# Side-chain substitutions in a minibinder against a SnoaL-like protein

The target was a bacterial SnoaL-like domain-containing protein.

Target sequence: MTTAIEEKNTAFVLDALDTLFNKKDYEKAAQFWSDAYVQHSRHVPAGRDGLFGLVRSLSDIRFEYDMVIAKDDFVWVHSRYTSSATPAAMIALDILRIEDGKLVEHWDVLQDEPTRSESAGGYPMFGNTFPDEQ

Starting binder sequence: KKSLEELGPEVFAEFREKVKNLDKDDPNSIEAFKEWARQFMKDILRENFNVTSVEELNGFEKGAYYAFKIVAHQALKAKGLEDLADELGF

The two are predicted to dock like this:
């Protein structure tokens, strides 16, 4: 059973990701991310500036999510990132840690979104349809 | 010259077009692409960021550079050239 704090943390993370990736409101986004933010991803450089600089350069990047799980101070998001700059969407598991009302730490695991022919099992990695069938 | 601290979509499109025209089965095409890609990276650092090495990039610039690496890696991987992407540092 998810606690009230975990539900608040879920809403906070989803609001933060939407603010940064979809709305690109960097001034508001800076209120969600700690200035001591720690980045573990092989794809995103250190610090809040590294993350914001990446998003700024992928100017049409969009974020959407499917499954979200919260446990203690962690929120795990099954994410999909799209940009015209990349031929395939990126499917991610994003893991964020919250401390003192701020996003302080991030990990991810990514793969390129498979088409039906690329899928060994025949089921999409995100949602209910393959990207080449939408 | 002032750093732009971001990359425009035209930079990504230029790289992707070069990959699209790459003949993966022609060793001369592969070698020409490597030489072009290395110079392209040098030009981005010099012209866009006004630096000569990745170590000189500030946080925002490094973010822009990693955005390019993501685009470059995926473009090459989609053509079955992930090893080439790794070799070139993308």

Every structure and effect on binding described here is a computed prediction, plausible but unmeasured.

## Round 1: E5Q, A64H and V71I

The binder received E5Q in helix 1, and A64H and V71I in helix 3. E5 had grazed target R56, A64 had lain beside target G53, L54 and S57, and V71 had rested on target A85. The modelled interface deteriorated sharply, and the starting design remained the running best. No reliable pose emerged, and the damage could not be assigned to one substitution.

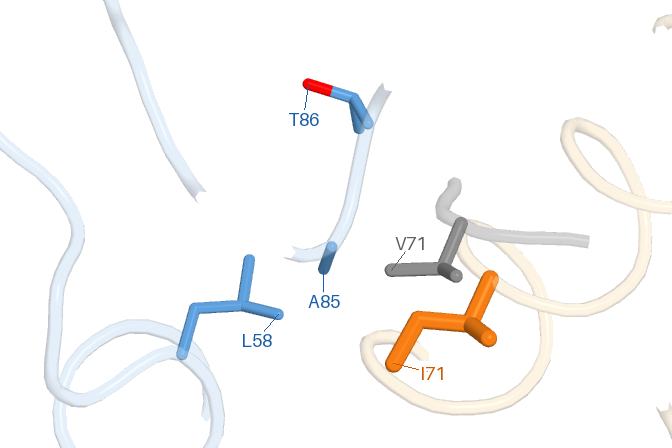
V71I beside target L58, A85 and T86, with the old side chain gray, the new one orange and target residues blue. Throughout, dashed lines are the polar contacts of just the one model drawn; the discussion ignores those that don't recur across predictions.

## Round 2: R16D, F60Y and Q74D

R16D replaced a helix 1 arginine that touched target A85 and hydrogen-bonded to the S84 backbone. In helix 3, F60Y altered a ring lying against target D49, F52 and R56, while Q74D removed a glutamine hydrogen-bonded to target D112 and the A88 backbone. A large deterioration followed, and the model could not place the binder with confidence. Aspartate may have repelled target D112, although this round did not isolate it.

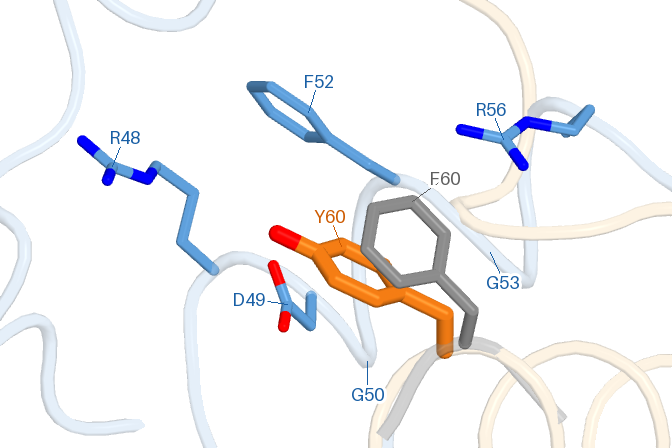
F60Y, laid onto the earlier design's pose, near target D49, F52, G53 and R56.

## Round 3: Q74Y

Besides forming hydrogen bonds, binder Q74 had lain along the target loop at T86, P87 and A88. With Q74Y alone, the modelled interface deteriorated. Tyrosine met target T86, P87, M90 and D112 but kept neither hydrogen bond, and binder F12 lost its contacts with target S57, L58 and A85. The rigid ring probably fitted only at the expense of packing elsewhere.

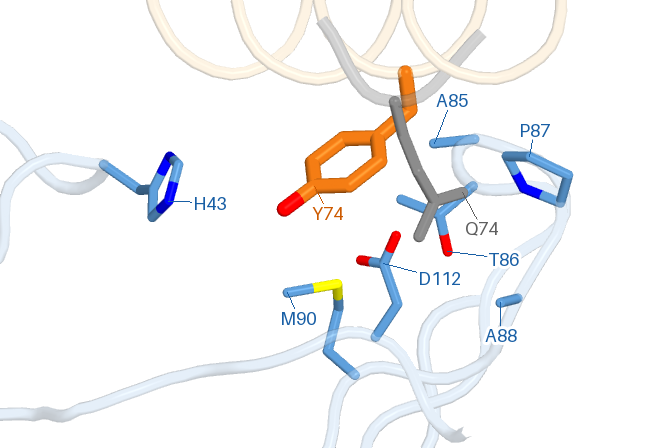
Q74Y among target T86, P87, A88, M90 and D112.

## Round 4: Q74M

Q74M exchanged the same loop-contacting glutamine for a nonpolar side chain of similar length. The modelled interface improved, making this variant the running best.

Methionine gave up the hydrogen bonds but stayed against target T86, P87 and A88 and also reached M90. In helix 1, binder L4 and E5 settled against target R56, and E5 against target S59, while binder L7 lost a backbone hydrogen bond to target S57. Since tyrosine had also reached M90, the advantage probably lay in a flexible chain that could follow this largely nonpolar surface.

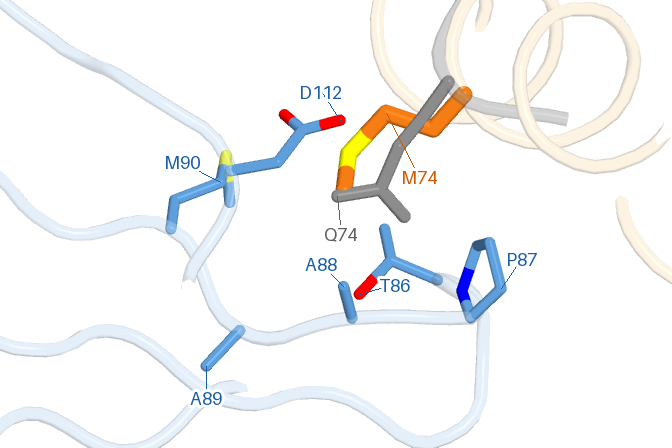
Q74M among target T86, P87, A88, M90 and D112.

## Round 5: Y66R

Y66R replaced a helix 3 tyrosine that leaned on target H43 and P45. Relative to the new running best, the modelled interface deteriorated. Arginine retained both contacts and hydrogen-bonded to the target backbone at R42 and H43, but it brought its positive charge close to that of R42. Binder I70 also parted from target M90. Repulsion and lost packing plausibly outweighed the added hydrogen bonds.

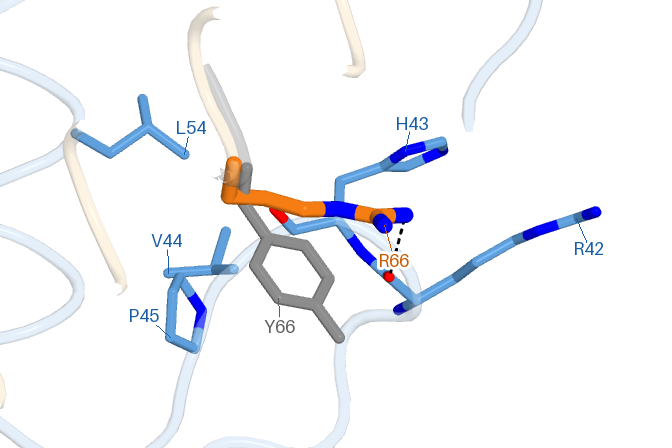
Y66R beside target R42, H43, V44 and P45.

## Round 6: L4T, F60E and A64L

L4T shortened a side chain lying on target G53 and R56, and F60E removed the ring covering target D49, F52, G53 and R56. A64L enlarged the alanine near target S57. The modelled interface held roughly level, and none of these substitutions was kept.

Binder E60 touched target G53 and formed a salt bridge with R56, and binder L64 met target S57. However, binder T4 made only glancing contact, and E5 lost its own salt bridge to target R56 and its contact with S59. Gains and losses may have cancelled.

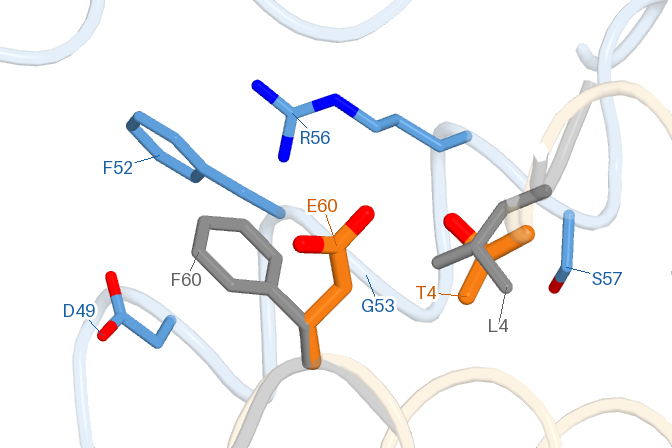
F60E and L4T near target D49, F52, G53, R56 and S57.

## Round 7: A64G

A64G removed the methyl group from a binder residue that only brushed target G53, L54 and S57. This left the modelled interface about as good as before, and the running best stood. Glycine brushed the same residues. Binder L7 and R16 gained hydrogen bonds to target S57 and A85, respectively, while binder L4 and E5 lost contacts with target R56. The methyl group apparently contributed little.

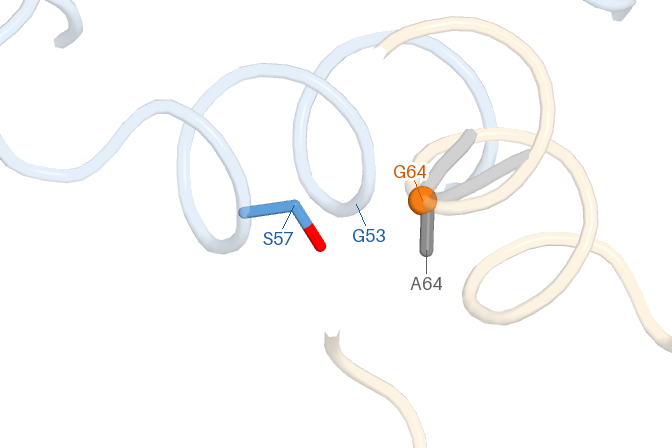
A64G opposite target G53 and S57.

## Round 8: I70T

In helix 3, I70T put a smaller, polar residue where isoleucine had touched target M90. The modelled interface neither improved nor deteriorated appreciably, so isoleucine stayed. Threonine hydrogen-bonded to target H43, which perhaps offset the loss of the M90 contact and of some packing by binder E5, R16 and F60.

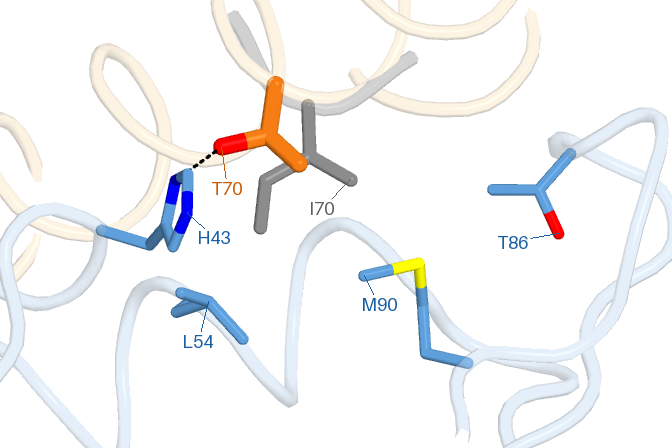
I70T among target H43, L54, T86 and M90.

## Round 9: F60N, A67L and A75Y

F60N, A67L and A75Y all fell in helix 3. F60 had covered the target helix around G53, A67 had nestled against target L54 and L58, and A75 had scarcely reached target P87. The modelled interface deteriorated severely, leaving no trustworthy pose to inspect. Crowding at binder position 67 was one possible cause, inseparable here from the other changes.

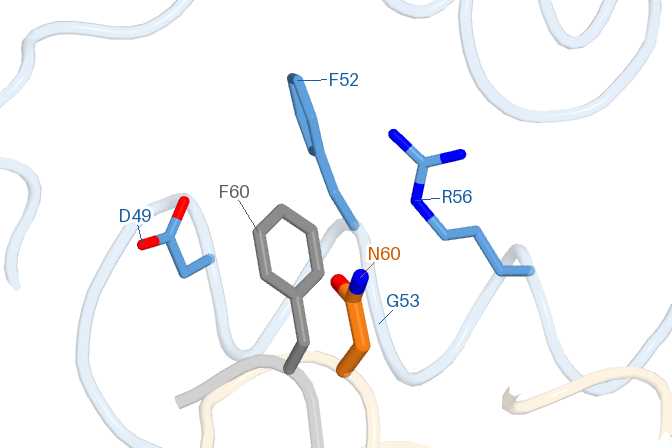
F60N near target D49, F52, G53 and R56.

## Round 10: F12H, F60Q and A64G

F12H changed a helix 1 ring that contacted target S57, L58 and A85. It came with F60Q, facing target D49, F52, G53 and R56, and with A64G at the lightly touching alanine. Together they improved the modelled interface, and all three joined M74 in the running best.

Binder H12 kept the contacts with target L58 and A85, and G64 still made only faint contact. Binder Q60 lay against target D49 and G53 and hydrogen-bonded to R56, while binder E5 left target S59. An amide may have suited this charged patch by combining packing with hydrogen bonding. A64G alone had been neutral, so the gain presumably came from the other substitutions or from the combination.

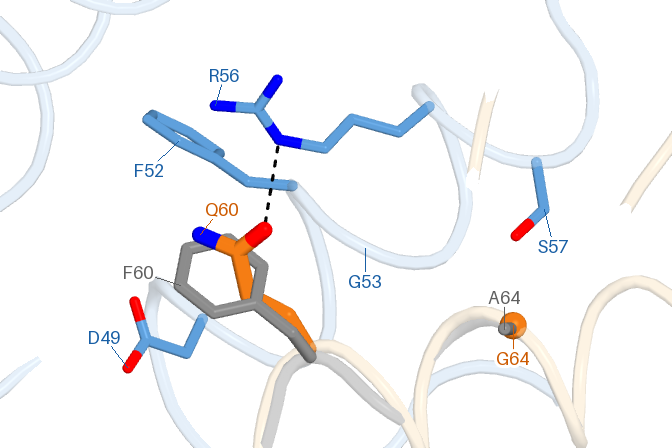
F60Q and A64G facing target D49, F52, G53, R56 and S57.

## Round 11: L4F, T52D and G59S

This round combined L4F, T52D and G59S. Binder L4 had rested on target G53 and R56, T52 had occupied a binder loop without lasting target contact, and G59 in helix 3 had skimmed target D49 and G50. The result was a deterioration of the modelled interface.

Binder S59 met target D49, but F4 hardly reached the target and D52 remained unengaged. Binder Q60 lost both its packing and its hydrogen bond, a likely cost that could not be traced to one substitution.

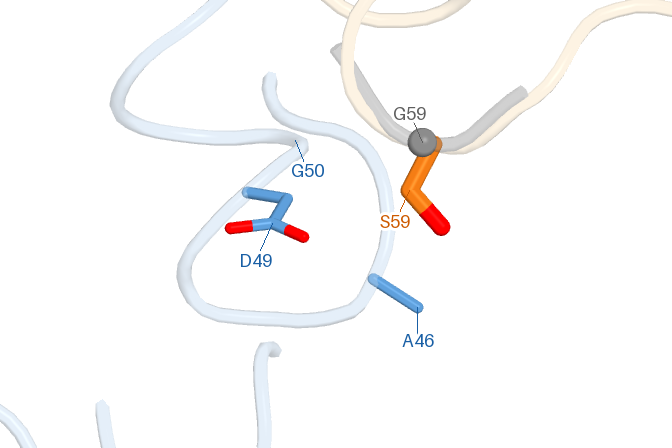
G59S beside target A46, D49 and G50.

## Round 12: L4Y

L4Y alone replaced the binder leucine lying on target G53 and R56. The modelled interface deteriorated. Tyrosine found no stable contact, and binder Q60 lost its contact with target G53 and its hydrogen bond to R56. The resemblance to round 11 suggested that an aromatic ring fitted poorly here and unsettled the glutamine sharing this patch.

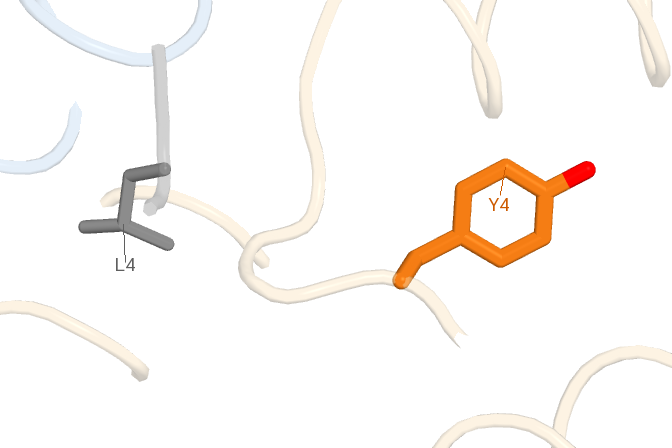
L4Y, with the old binder laid onto the new pose and no target residue near enough to draw.

## Round 13: G64R

G64R introduced a long, positively charged side chain where glycine had lightly touched target G53, L54 and S57. The modelled interface deteriorated drastically, and no dependable pose remained. Leucine had been tolerated here alongside other changes, so the site apparently had some room. Arginine probably exceeded it, or placed its charge too near target R56.

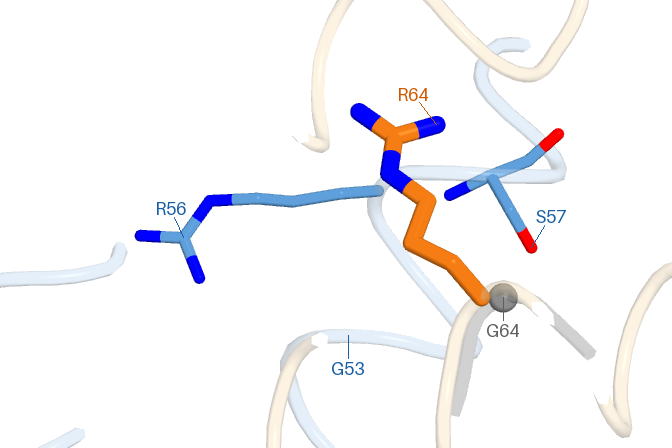
G64R opposite target G53, R56 and S57.

## Round 14: L4F, K62R and A67M

L4F, at the leucine touching target G53 and R56, was combined with K62R and A67M in helix 3. K62 had lain on target P45, and A67 on target L54 and L58. A steep deterioration of the modelled interface followed.

Binder R62 and M67 kept those partners, while F4 only grazed target S57. Binder H12 and R16 both left target A85, and Q60 shifted its packing from target D49 to R56. Methionine may have wedged the surfaces apart, though its effect was not isolated.

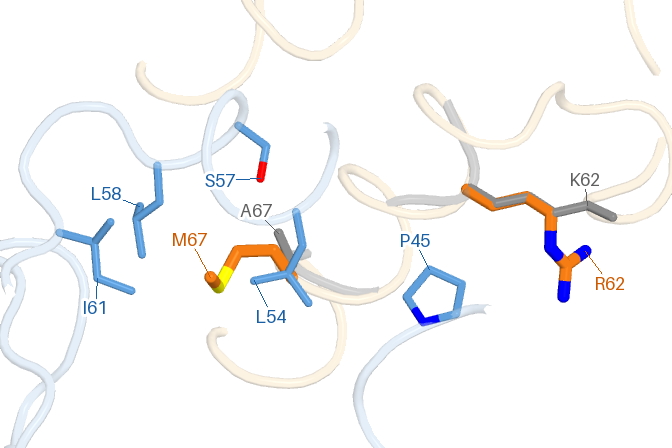
A67M and K62R near target P45, L54, S57 and L58.

## Round 15: V71F

V71F enlarged the helix 3 valine resting on target A85. The modelled interface deteriorated greatly. Despite its size, phenylalanine made little contact with A85. Binder H12 and R16 also lost that partner, and binder Y66 separated from target H43. The ring seemed too bulky for a closely fitted spot, displacing other contacts around it.

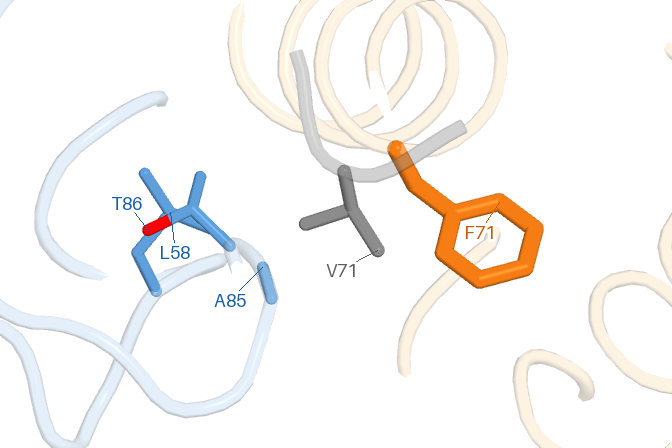
V71F beside target L58, A85 and T86.

## Round 16: Q60E

Q60E placed a negative charge where binder glutamine had touched target D49 and G53 and hydrogen-bonded to R56. The modelled interface was essentially no better or worse, and glutamine was retained. Glutamate lay against target R56 and formed a salt bridge with it, but left D49 and G53. The charge pairing apparently just repaid what was lost.

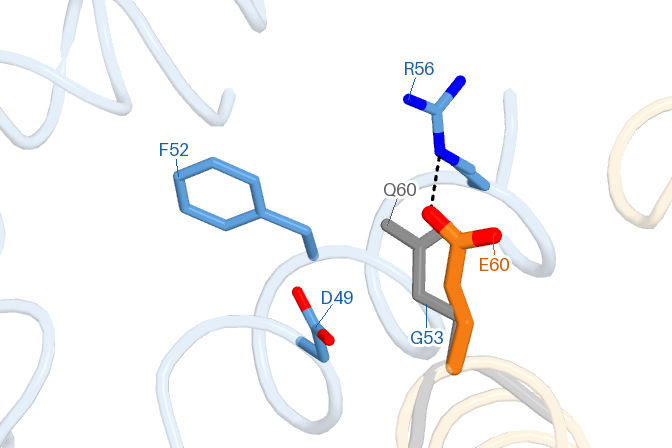
Q60E near target D49, F52, G53 and R56.

## The final design and the target's preferences

The best design overall came from round 10 and carried F12H, F60Q, A64G and Q74M. Its interface was predicted with confidence and was greatly improved over the starting one.

Final binder sequence: KKSLEELGPEVHAEFREKVKNLDKDDPNSIEAFKEWARQFMKDILRENFNVTSVEELNGQEKGGYYAFKIVAHMALKAKGLEDLADELGF

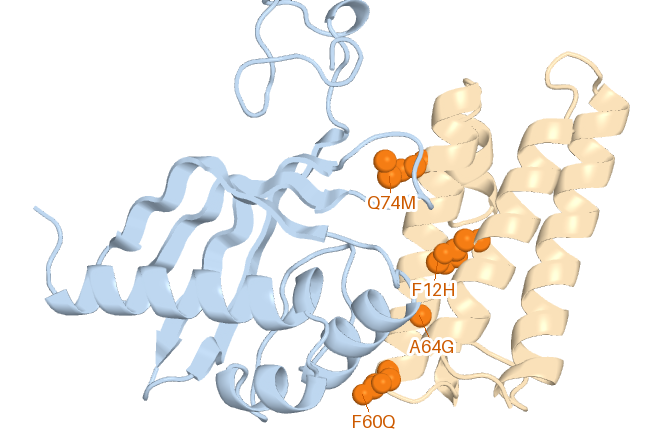
The final complex, with the target pale blue, the binder pale orange and side chains that differ from the start as orange spheres.

The predictions favored an interface carried mainly by binder helix 3. The clearest preference was for flexible, nonpolar methionine at position 74, over glutamine or tyrosine, against target T86, P87, A88 and M90. Compact residues suited the close approaches: glycine or alanine at 64, valine at 71 and, less certainly, alanine at 67. Position 60 accepted glutamine or glutamate as a partner for target R56, and position 70 accepted isoleucine or threonine. Binder Y66 covered target H43 and P45, with binder K62 also on P45, while binder K77, never varied, paired with target D112.

Helix 1 supplied the remaining support, with L4 and E5 on target R56, and H12 and R16 around target A85. The predictions disfavored aromatic rings at binder positions 4, 71 and 74 and arginine at 64 or 66, and both variants that enlarged position 67 fared badly. Overall, they favored side chains that fitted the available space, and an added hydrogen bond or salt bridge did not by itself ensure improvement.